Minibinder design against a MarR family transcriptional regulator

A proline that follows two glycines in a surface loop marks this site on a MarR family transcriptional regulator from Burkholderiales. Around it lie strands, a second proline-bearing loop and a positively charged stretch of helix. All structures here are computed, so every effect on binding is a prediction rather than a measurement.

Target sequence: MTAATGERFVDNYLGYLLGQANHALYKDFDAQVRARGLSSIEWRVLATLHDGGPLTVSQLAQEVLSKQPTVTKLVQRMADQGWVALQASPADQRRTMVSATAAGRRLVKPLVEEAKEHEARLLRALGATEKKALRQLLEKLVAAQPERRL

Starting minibinder, 94 residues: SKEFKSLEEFEKSPEFKKFKEKILSELERRAKEKGVTDAEELFRLLYITFLEVIDELGEEGIDYSYLLELLDKNQDKFFKPFIEEMQEILRKNR

Here is the predicted structure of the unmutated complex.
């Protein structure tokens, strides 16, 4: 690997490679998201919630990789649009839980199917064993993050 | 077919009692399998169970999708009748 490639720092930097792969997914898919009237972050919120039940604002912020104050404002706007609903946590009434409404689920379900098809096309070059290994390695890496322990 | 227009009307019906029993039976089974001991996790599992049961009944030709609209209109109240039983499920699992 190192001897054959001309060895720029980024050629062997996993963060760069993961960033390039992620960009390929977003770049070609974001037009479909915008065509349905959703921002990238709104898409990620609805995709997270549509089949997973309620999350606190703090949990949702972690899932969509955004700061909690940003997500707090975002979910209020999305509630005003009728896409999500807000309710008190049964464990702590001071915390707000967010869920997708029927309207939010109807809006995002076609995009979820399109995202699955898009991912399948991107990953066509990988065999089944490679896809499984990639998923397992990424899950292990994500689980090692300090915020996951809190 | 009977579609209830309000949560109060639904909660008084024989349909509600039967539906609640089905949801709680499935919830208890899933919570035991997953070892759920946290109230927020159990509430999330209740919500998922509710959605999946409605989908399963729809596949059998029984359309309870209007209950999703009742849930949306009554977010703070819809699962209130389930709270006592949820607390019991947590107590059994702890």
């Amino acid at each position: 690997m190192t001897a054959a490639t001309g060895e720029r720092f980024v050629d062997n930097y996993l963060g760069y490679l993961l960033g390039q792969a992620n960009h390929a997914l977003y770049k070609d898919f974001d037009a479909q998201v915008r065509a349905r009237g959703l921002s990238s972050i709104e898409w990620r919120v609805l995709a997270t919630l549509h089949d997973g039940g309620p999350l606190t604002v703090s949990q949702l912020a972690q899932e969509v990789l955004s700061k909690q104050p940003t997500v707090t404002k975002l979910v209020q706007r999305m509630a005003d649009q009728g896409w999500v609903a807000l309710q008190a946590s049964p464990a702590d009434q001071r915390r707000t839980m967010v869920s997708a409404t029927a309207a939010g689920r109807r809006l995002v379900k076609p995009l979820v199917e399109e995202a699955k098809e898009h991912e399948a096309r991107l990953l066509r070059a990988l065999g089944a064993t490679e896809k499984k290994a990639l998923r397992q390695l990424l899950e292990k890496l994500v689980a090692a993050q300090p915020e996951r322990r809190l | 077919s009977k579609e209830f227009k309000s949560l109060e009307e639904f909660e008084k019906s024989p349909e509600f009692k039967k539906f609640k029993e089905k949801i709680l039976s499935e919830l208890e089974r899933r919570a035991k399998e997953k070892g759920v001991t946290d109230a927020e996790e159990l509430f999330r599992l209740l919500y998922i169970t509710f959605l999946e049961v409605i989908d399963e009944l729809g596949e059998e030709g029984i359309d309870y999708s209007y209950l999703l609209e009742l849930l949306d209109k009554n977010q703070d109240k819809f699962f209130k009748p389930f709270i006592e039983e949820m607390q019991e499920i947590l107590r059994k699992n702890r």

At the start, the binder's third helix lays Phe43, Arg44 and Tyr47 against that proline, target Pro54, while its fourth helix reaches target Thr101, Ala102 and Arg106. Every replacement is made in the binder, on the current lead, meaning the best design so far.

The first design, Asp76Ser, is predicted to bind more strongly than the start. In the fifth helix, the aspartate only grazes target Gln87, and the serine lightly brushes Ala88, Ser89 and Pro90. Binder Asp72 and Gln75 gain backbone hydrogen bonds to target Gln87, although binder Glu40 loses its salt bridge to Arg95. A smaller, uncharged side chain may let the neighboring backbone settle against the target strand. This becomes the current lead.

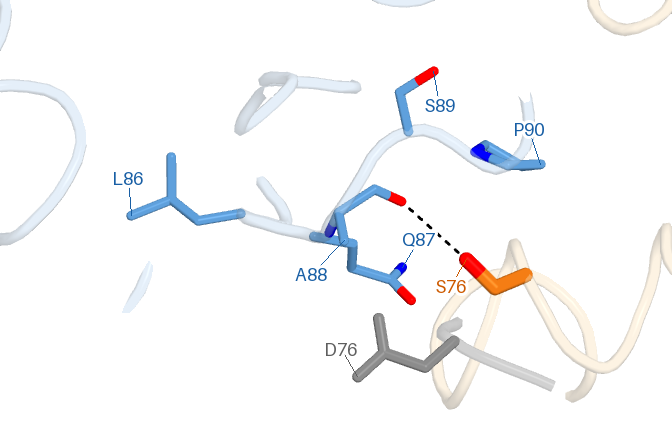
Asp76Ser near target Gln87, Ala88, Ser89 and Pro90, with the old side chain gray, the new one orange and target residues blue. Throughout, dashed lines are the polar contacts of just the one model drawn; the text goes by what most predictions agree on, which may be fewer bonds.

For Asp72Ser, the predicted verdict is unfavorable. The fourth-helix aspartate rests on target Thr101 and hydrogen bonds to the Ala102 backbone, while its own backbone bonds to Gln87. Serine keeps only glancing contact, probably because it lacks the carboxylate's reach and charge. Asp72 stays.

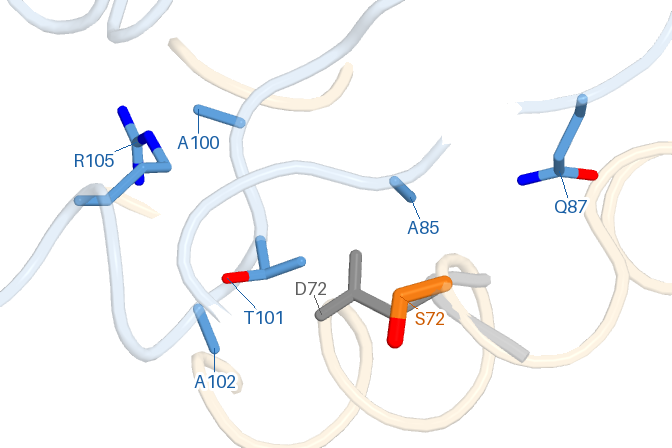
Asp72Ser beside target Gln87, Thr101 and Ala102.

As a variant of the current lead, Glu40Lys with Gln75Glu is a far weaker predicted binder. Binder Glu40 hydrogen bonds to target Ser89 and the Asp92 backbone and lies against Arg95, while binder Gln75 engages Gln87 and Ser99. The variant cannot be placed reliably on the target. Lysine may be repelled by Arg95, but the two effects cannot be separated, and neither replacement is kept.

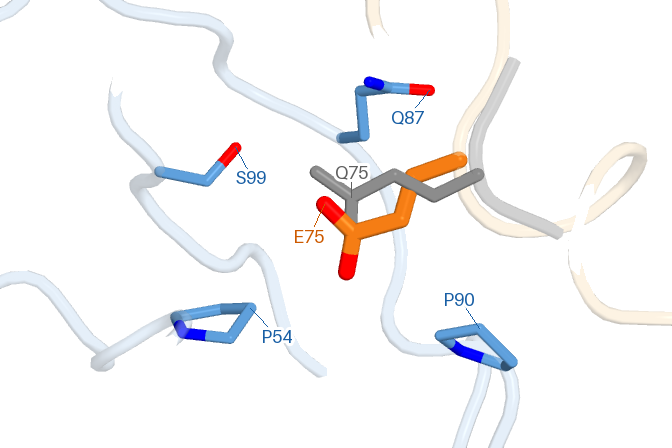
Gln75Glu, overlaid on the earlier pose, near target Gln87 and Ser99.

The Tyr47Asn design is expected to bind far less strongly and is dropped. The tyrosine covers target Gly53, Pro54 and Ser99 and hydrogen bonds to Arg105 and the Ala100 backbone. With asparagine, no dependable binding mode emerges. A short amide presumably cannot fill the ring's space.

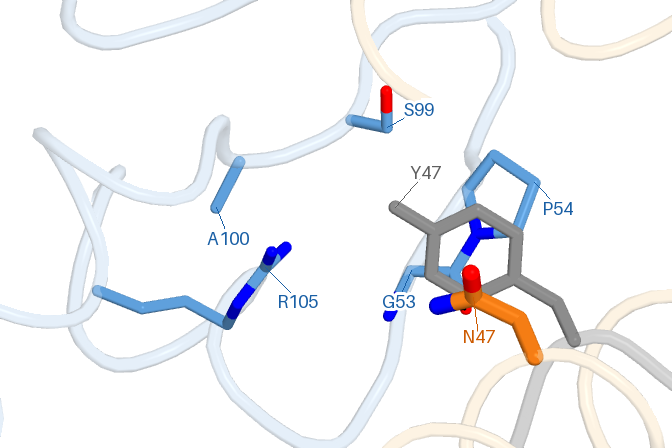
Tyr47Asn among target Gly53, Pro54, Ser99, Ala100 and Arg105.

For Ile48Tyr, the computed verdict is unfavorable. The third-helix isoleucine sits against target Gly52, whereas tyrosine lies against Asp51. The ring may be too bulky for this close approach to the loop, and isoleucine stays.

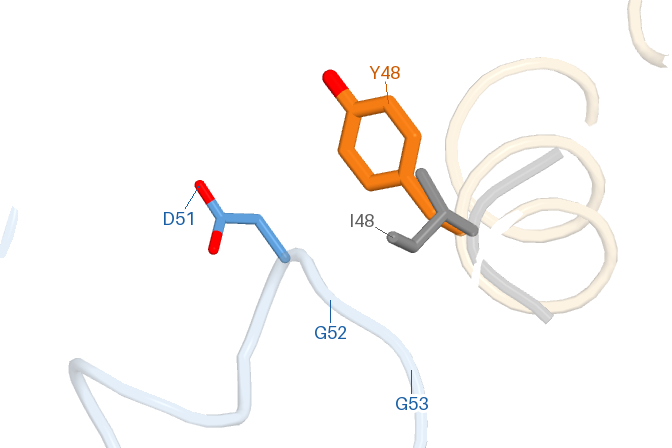
Ile48Tyr beside target Asp51, Gly52 and Gly53.

The design combining Glu40Tyr, Arg44Leu and Ser76Val is a weaker predicted binder. Tyr40 trades the glutamate's hydrogen bonds for one to target Gln59, Leu44 keeps the arginine's contact with Pro54, and Val76 presses more closely on Ala88 and Pro90. Binder Tyr47 loses its hydrogen bonds. The added packing apparently does not compensate, though no single replacement can be blamed. All are discarded.

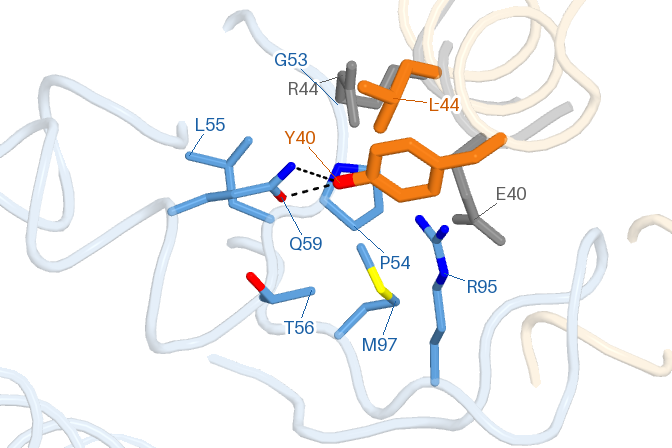
Glu40Tyr and Arg44Leu near target Pro54, Gln59, Arg95 and Met97.

With Arg44Lys and Leu68Phe, the binder is predicted to bind about as strongly as the current lead. Lysine exchanges contact with target Pro54 for a hydrogen bond to Gln59. In the fourth helix, phenylalanine rests on target Ala102 and Arg105, which leucine hardly reaches. The effects may each be small or may cancel, and neither replacement is adopted.

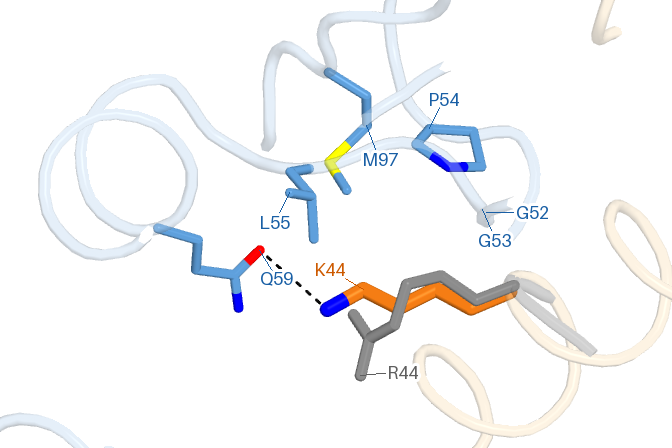
Arg44Lys near target Pro54 and Gln59.

For Tyr47Asn, Asp72Asn and Gln75Val together, the prediction is strongly unfavorable. The original residues span target Pro54, Gln87 and Ala102, and the variant has no trustworthy placement. Tyr47Asn alone already does comparable damage, so this rejected design says little about the other two.

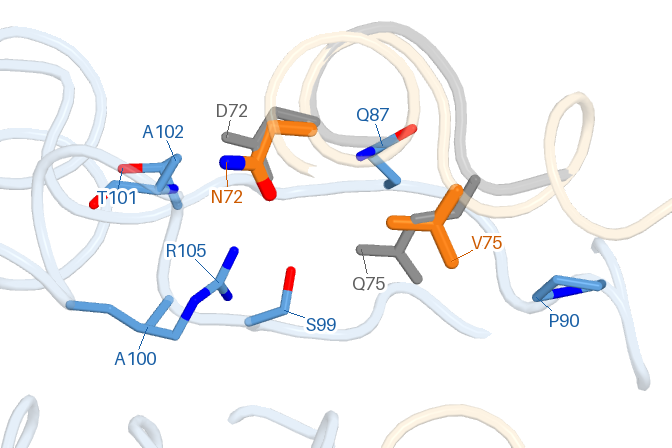
Asp72Asn and Gln75Val, overlaid on the earlier pose, near target Gln87, Thr101 and Ala102.

Leu51Arg gives a weaker predicted binder and is set aside. The third-helix leucine lies against target Arg105, so arginine would bring like charges together. Repulsion is plausible, but the modeled complex is too uncertain to show new contacts.

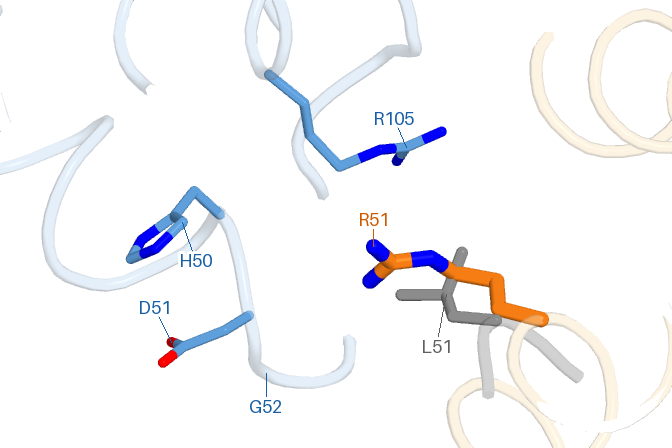
Leu51Arg near target Asp51 and Arg105.

The Ile48Ala design is expected to bind about as strongly as the current lead, which stands. Alanine still touches target Gly52, suggesting that isoleucine's bulk is unnecessary. Binder Leu51 gains contact with Asp51, and binder Tyr47 loses its hydrogen bonds with little net effect.

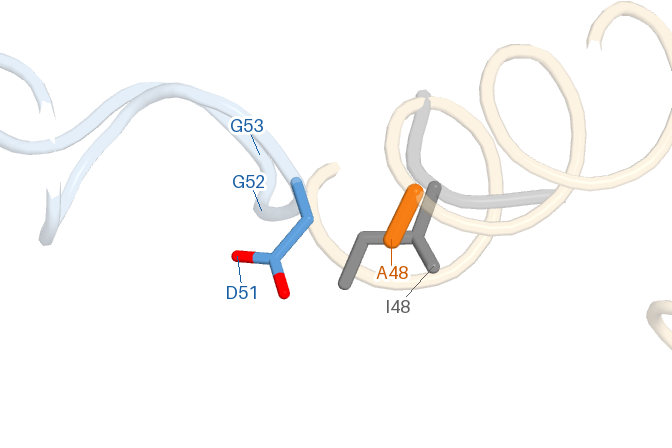
Ile48Ala beside target Asp51, Gly52 and Gly53.

For Ile48Asn, the predicted verdict is favorable. Packing against target Gly52 gives way to a hydrogen bond with the Gly53 backbone. Glycines leave the main chain accessible, which may explain why a compact amide does better than isoleucine, alanine or tyrosine. Binder Glu40 also regains its salt bridge to Arg95, while binder Tyr47 loses its hydrogen bonds. This becomes the current lead.

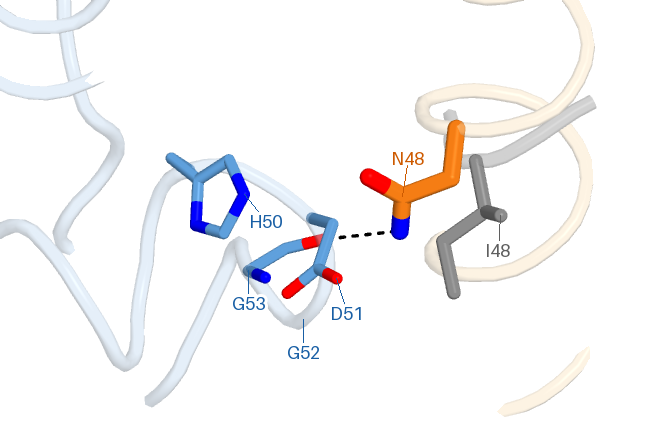
Ile48Asn beside target His50, Asp51, Gly52 and Gly53.

Adding Gly58Glu, Gln75Ile and Phe82Tyr makes a stronger predicted binder, and all are carried forward. Binder positions 58 and 82 have no lasting target contact before or after. Ile75 keeps the backbone hydrogen bond to target Gln87 but sheds glutamine's other contacts, and binder Tyr47 recovers its hydrogen bonds. Replacing glycine may steady the third helix, but no replacement can be credited individually.

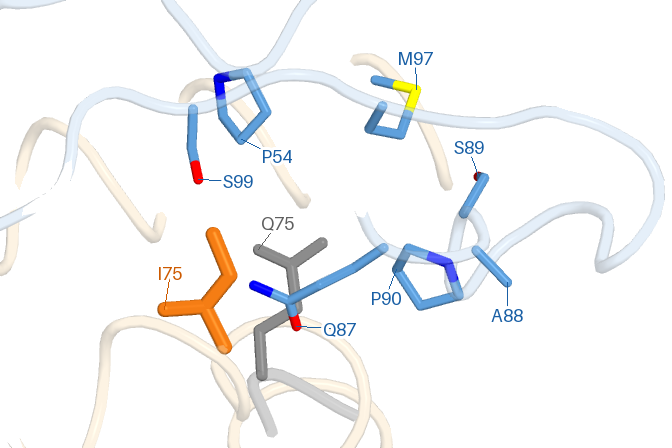
Gln75Ile near target Gln87, Ala88 and Pro90.

The Arg44Ala design is computed to bind far less strongly. In the current lead, the arginine stretches along target Gly53, Pro54 and Leu55 and hydrogen bonds to Gln59 and the Pro54 backbone. Alanine scarcely reaches the loop, and losing both packing and polar contacts probably explains the drop. Arg44 stays.

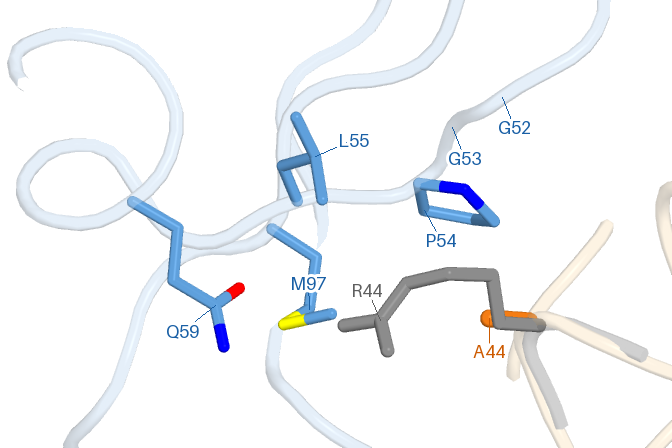
Arg44Ala near target Gly53, Pro54, Leu55 and Gln59.

For Arg44Trp, the predicted verdict is strongly unfavorable, and arginine is again retained. The variant finds no convincing position on the target. A rigid ring seems unable to follow the loop and bond to its backbone as the flexible arginine does.

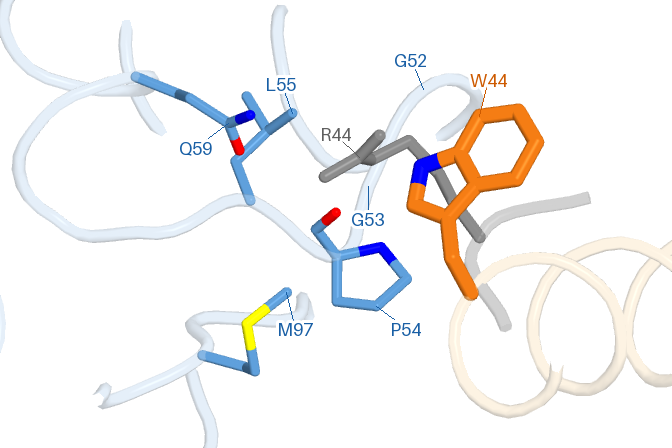
Arg44Trp near target Pro54, Leu55 and Gln59.

Leu57Ala with Lys92Glu is a stronger predicted binder and becomes the current lead. These positions, in the third and fifth helices, make no persistent target contact in either form. Binder Asn48 gains contact with target Asp51, while binder Tyr47 loses its bond to Ala100 and Asp72 its packing against Ala102. The contacts do not explain the gain.

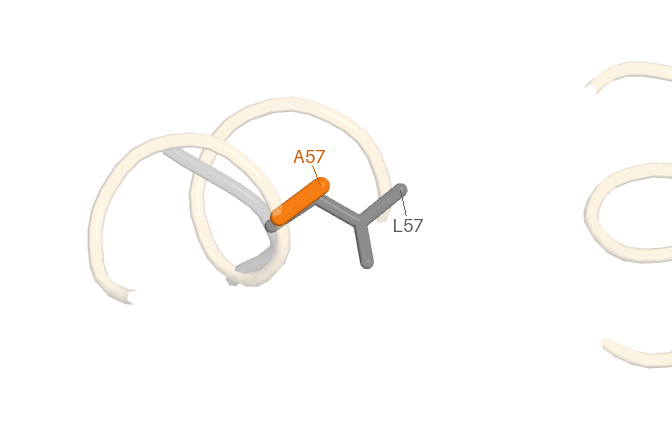
Leu57Ala, with no target residue close enough to be drawn.

The design with Glu40Phe and Arg44Phe is expected to bind far less strongly and is rejected. It removes both the charge that pairs with target Arg95 and the side chain that bonds to the Pro54 backbone, and no reliable complex results. Aromatic bulk appears a poor substitute, though each replacement's share is unknown.

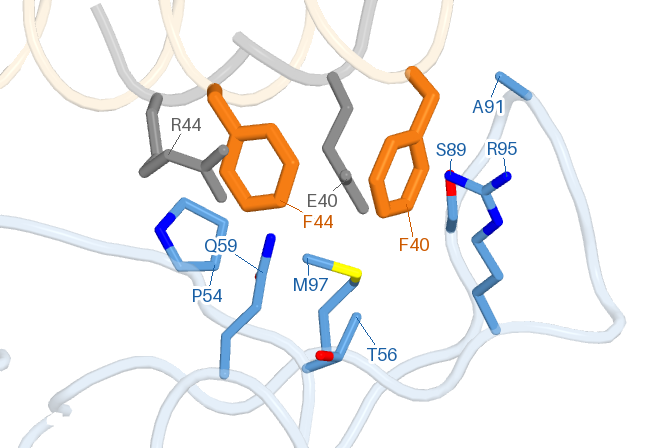
Glu40Phe and Arg44Phe near target Pro54, Arg95 and Met97.

The best design overall carries Ile48Asn, Leu57Ala, Gly58Glu, Gln75Ile, Asp76Ser, Phe82Tyr and Lys92Glu. It is predicted to bind far better than the start, with a confidently modeled interface.

Final sequence: SKEFKSLEEFEKSPEFKKFKEKILSELERRAKEKGVTDAEELFRLLYNTFLEVIDEAEEEGIDYSYLLELLDKNISKFFKPYIEEMQEILRENR

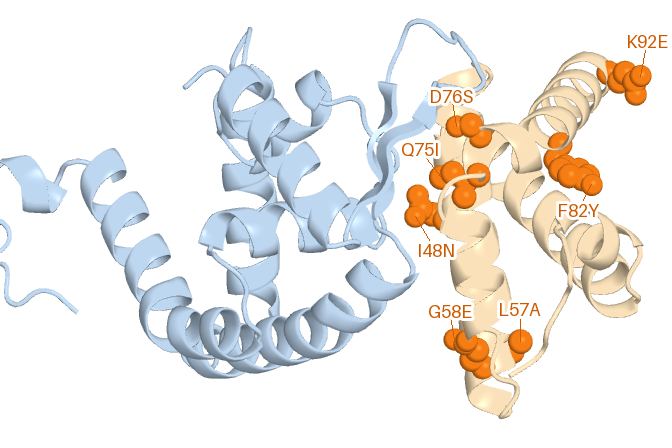
The final complex, with the target pale blue, the binder pale orange and side chains that differ from the start as orange spheres.

The predictions favor a helix laid across the target's Gly52–Pro54 loop, with aromatic rings at binder positions 43 and 47, a long, flexible, basic residue at 44 and a compact hydrogen-bonding amide at 48. Tyr47's ring seems to matter more than its hydrogen bonds, which come and go. Around this core, the best model pairs binder Glu40, Asp55 and Glu69 with target Arg95, Lys109 and Arg106, although the latter two pairings are untested. Aspartate is favored at binder position 72, against the target Ala102 backbone, and a small, neutral serine at 76, where the binder's backbone meets target Gln87. The predictions argue against shortening binder residue 44, 47 or 72, placing large rings at 44 or 48, and putting positive charge at 51 or, less certainly, at 40.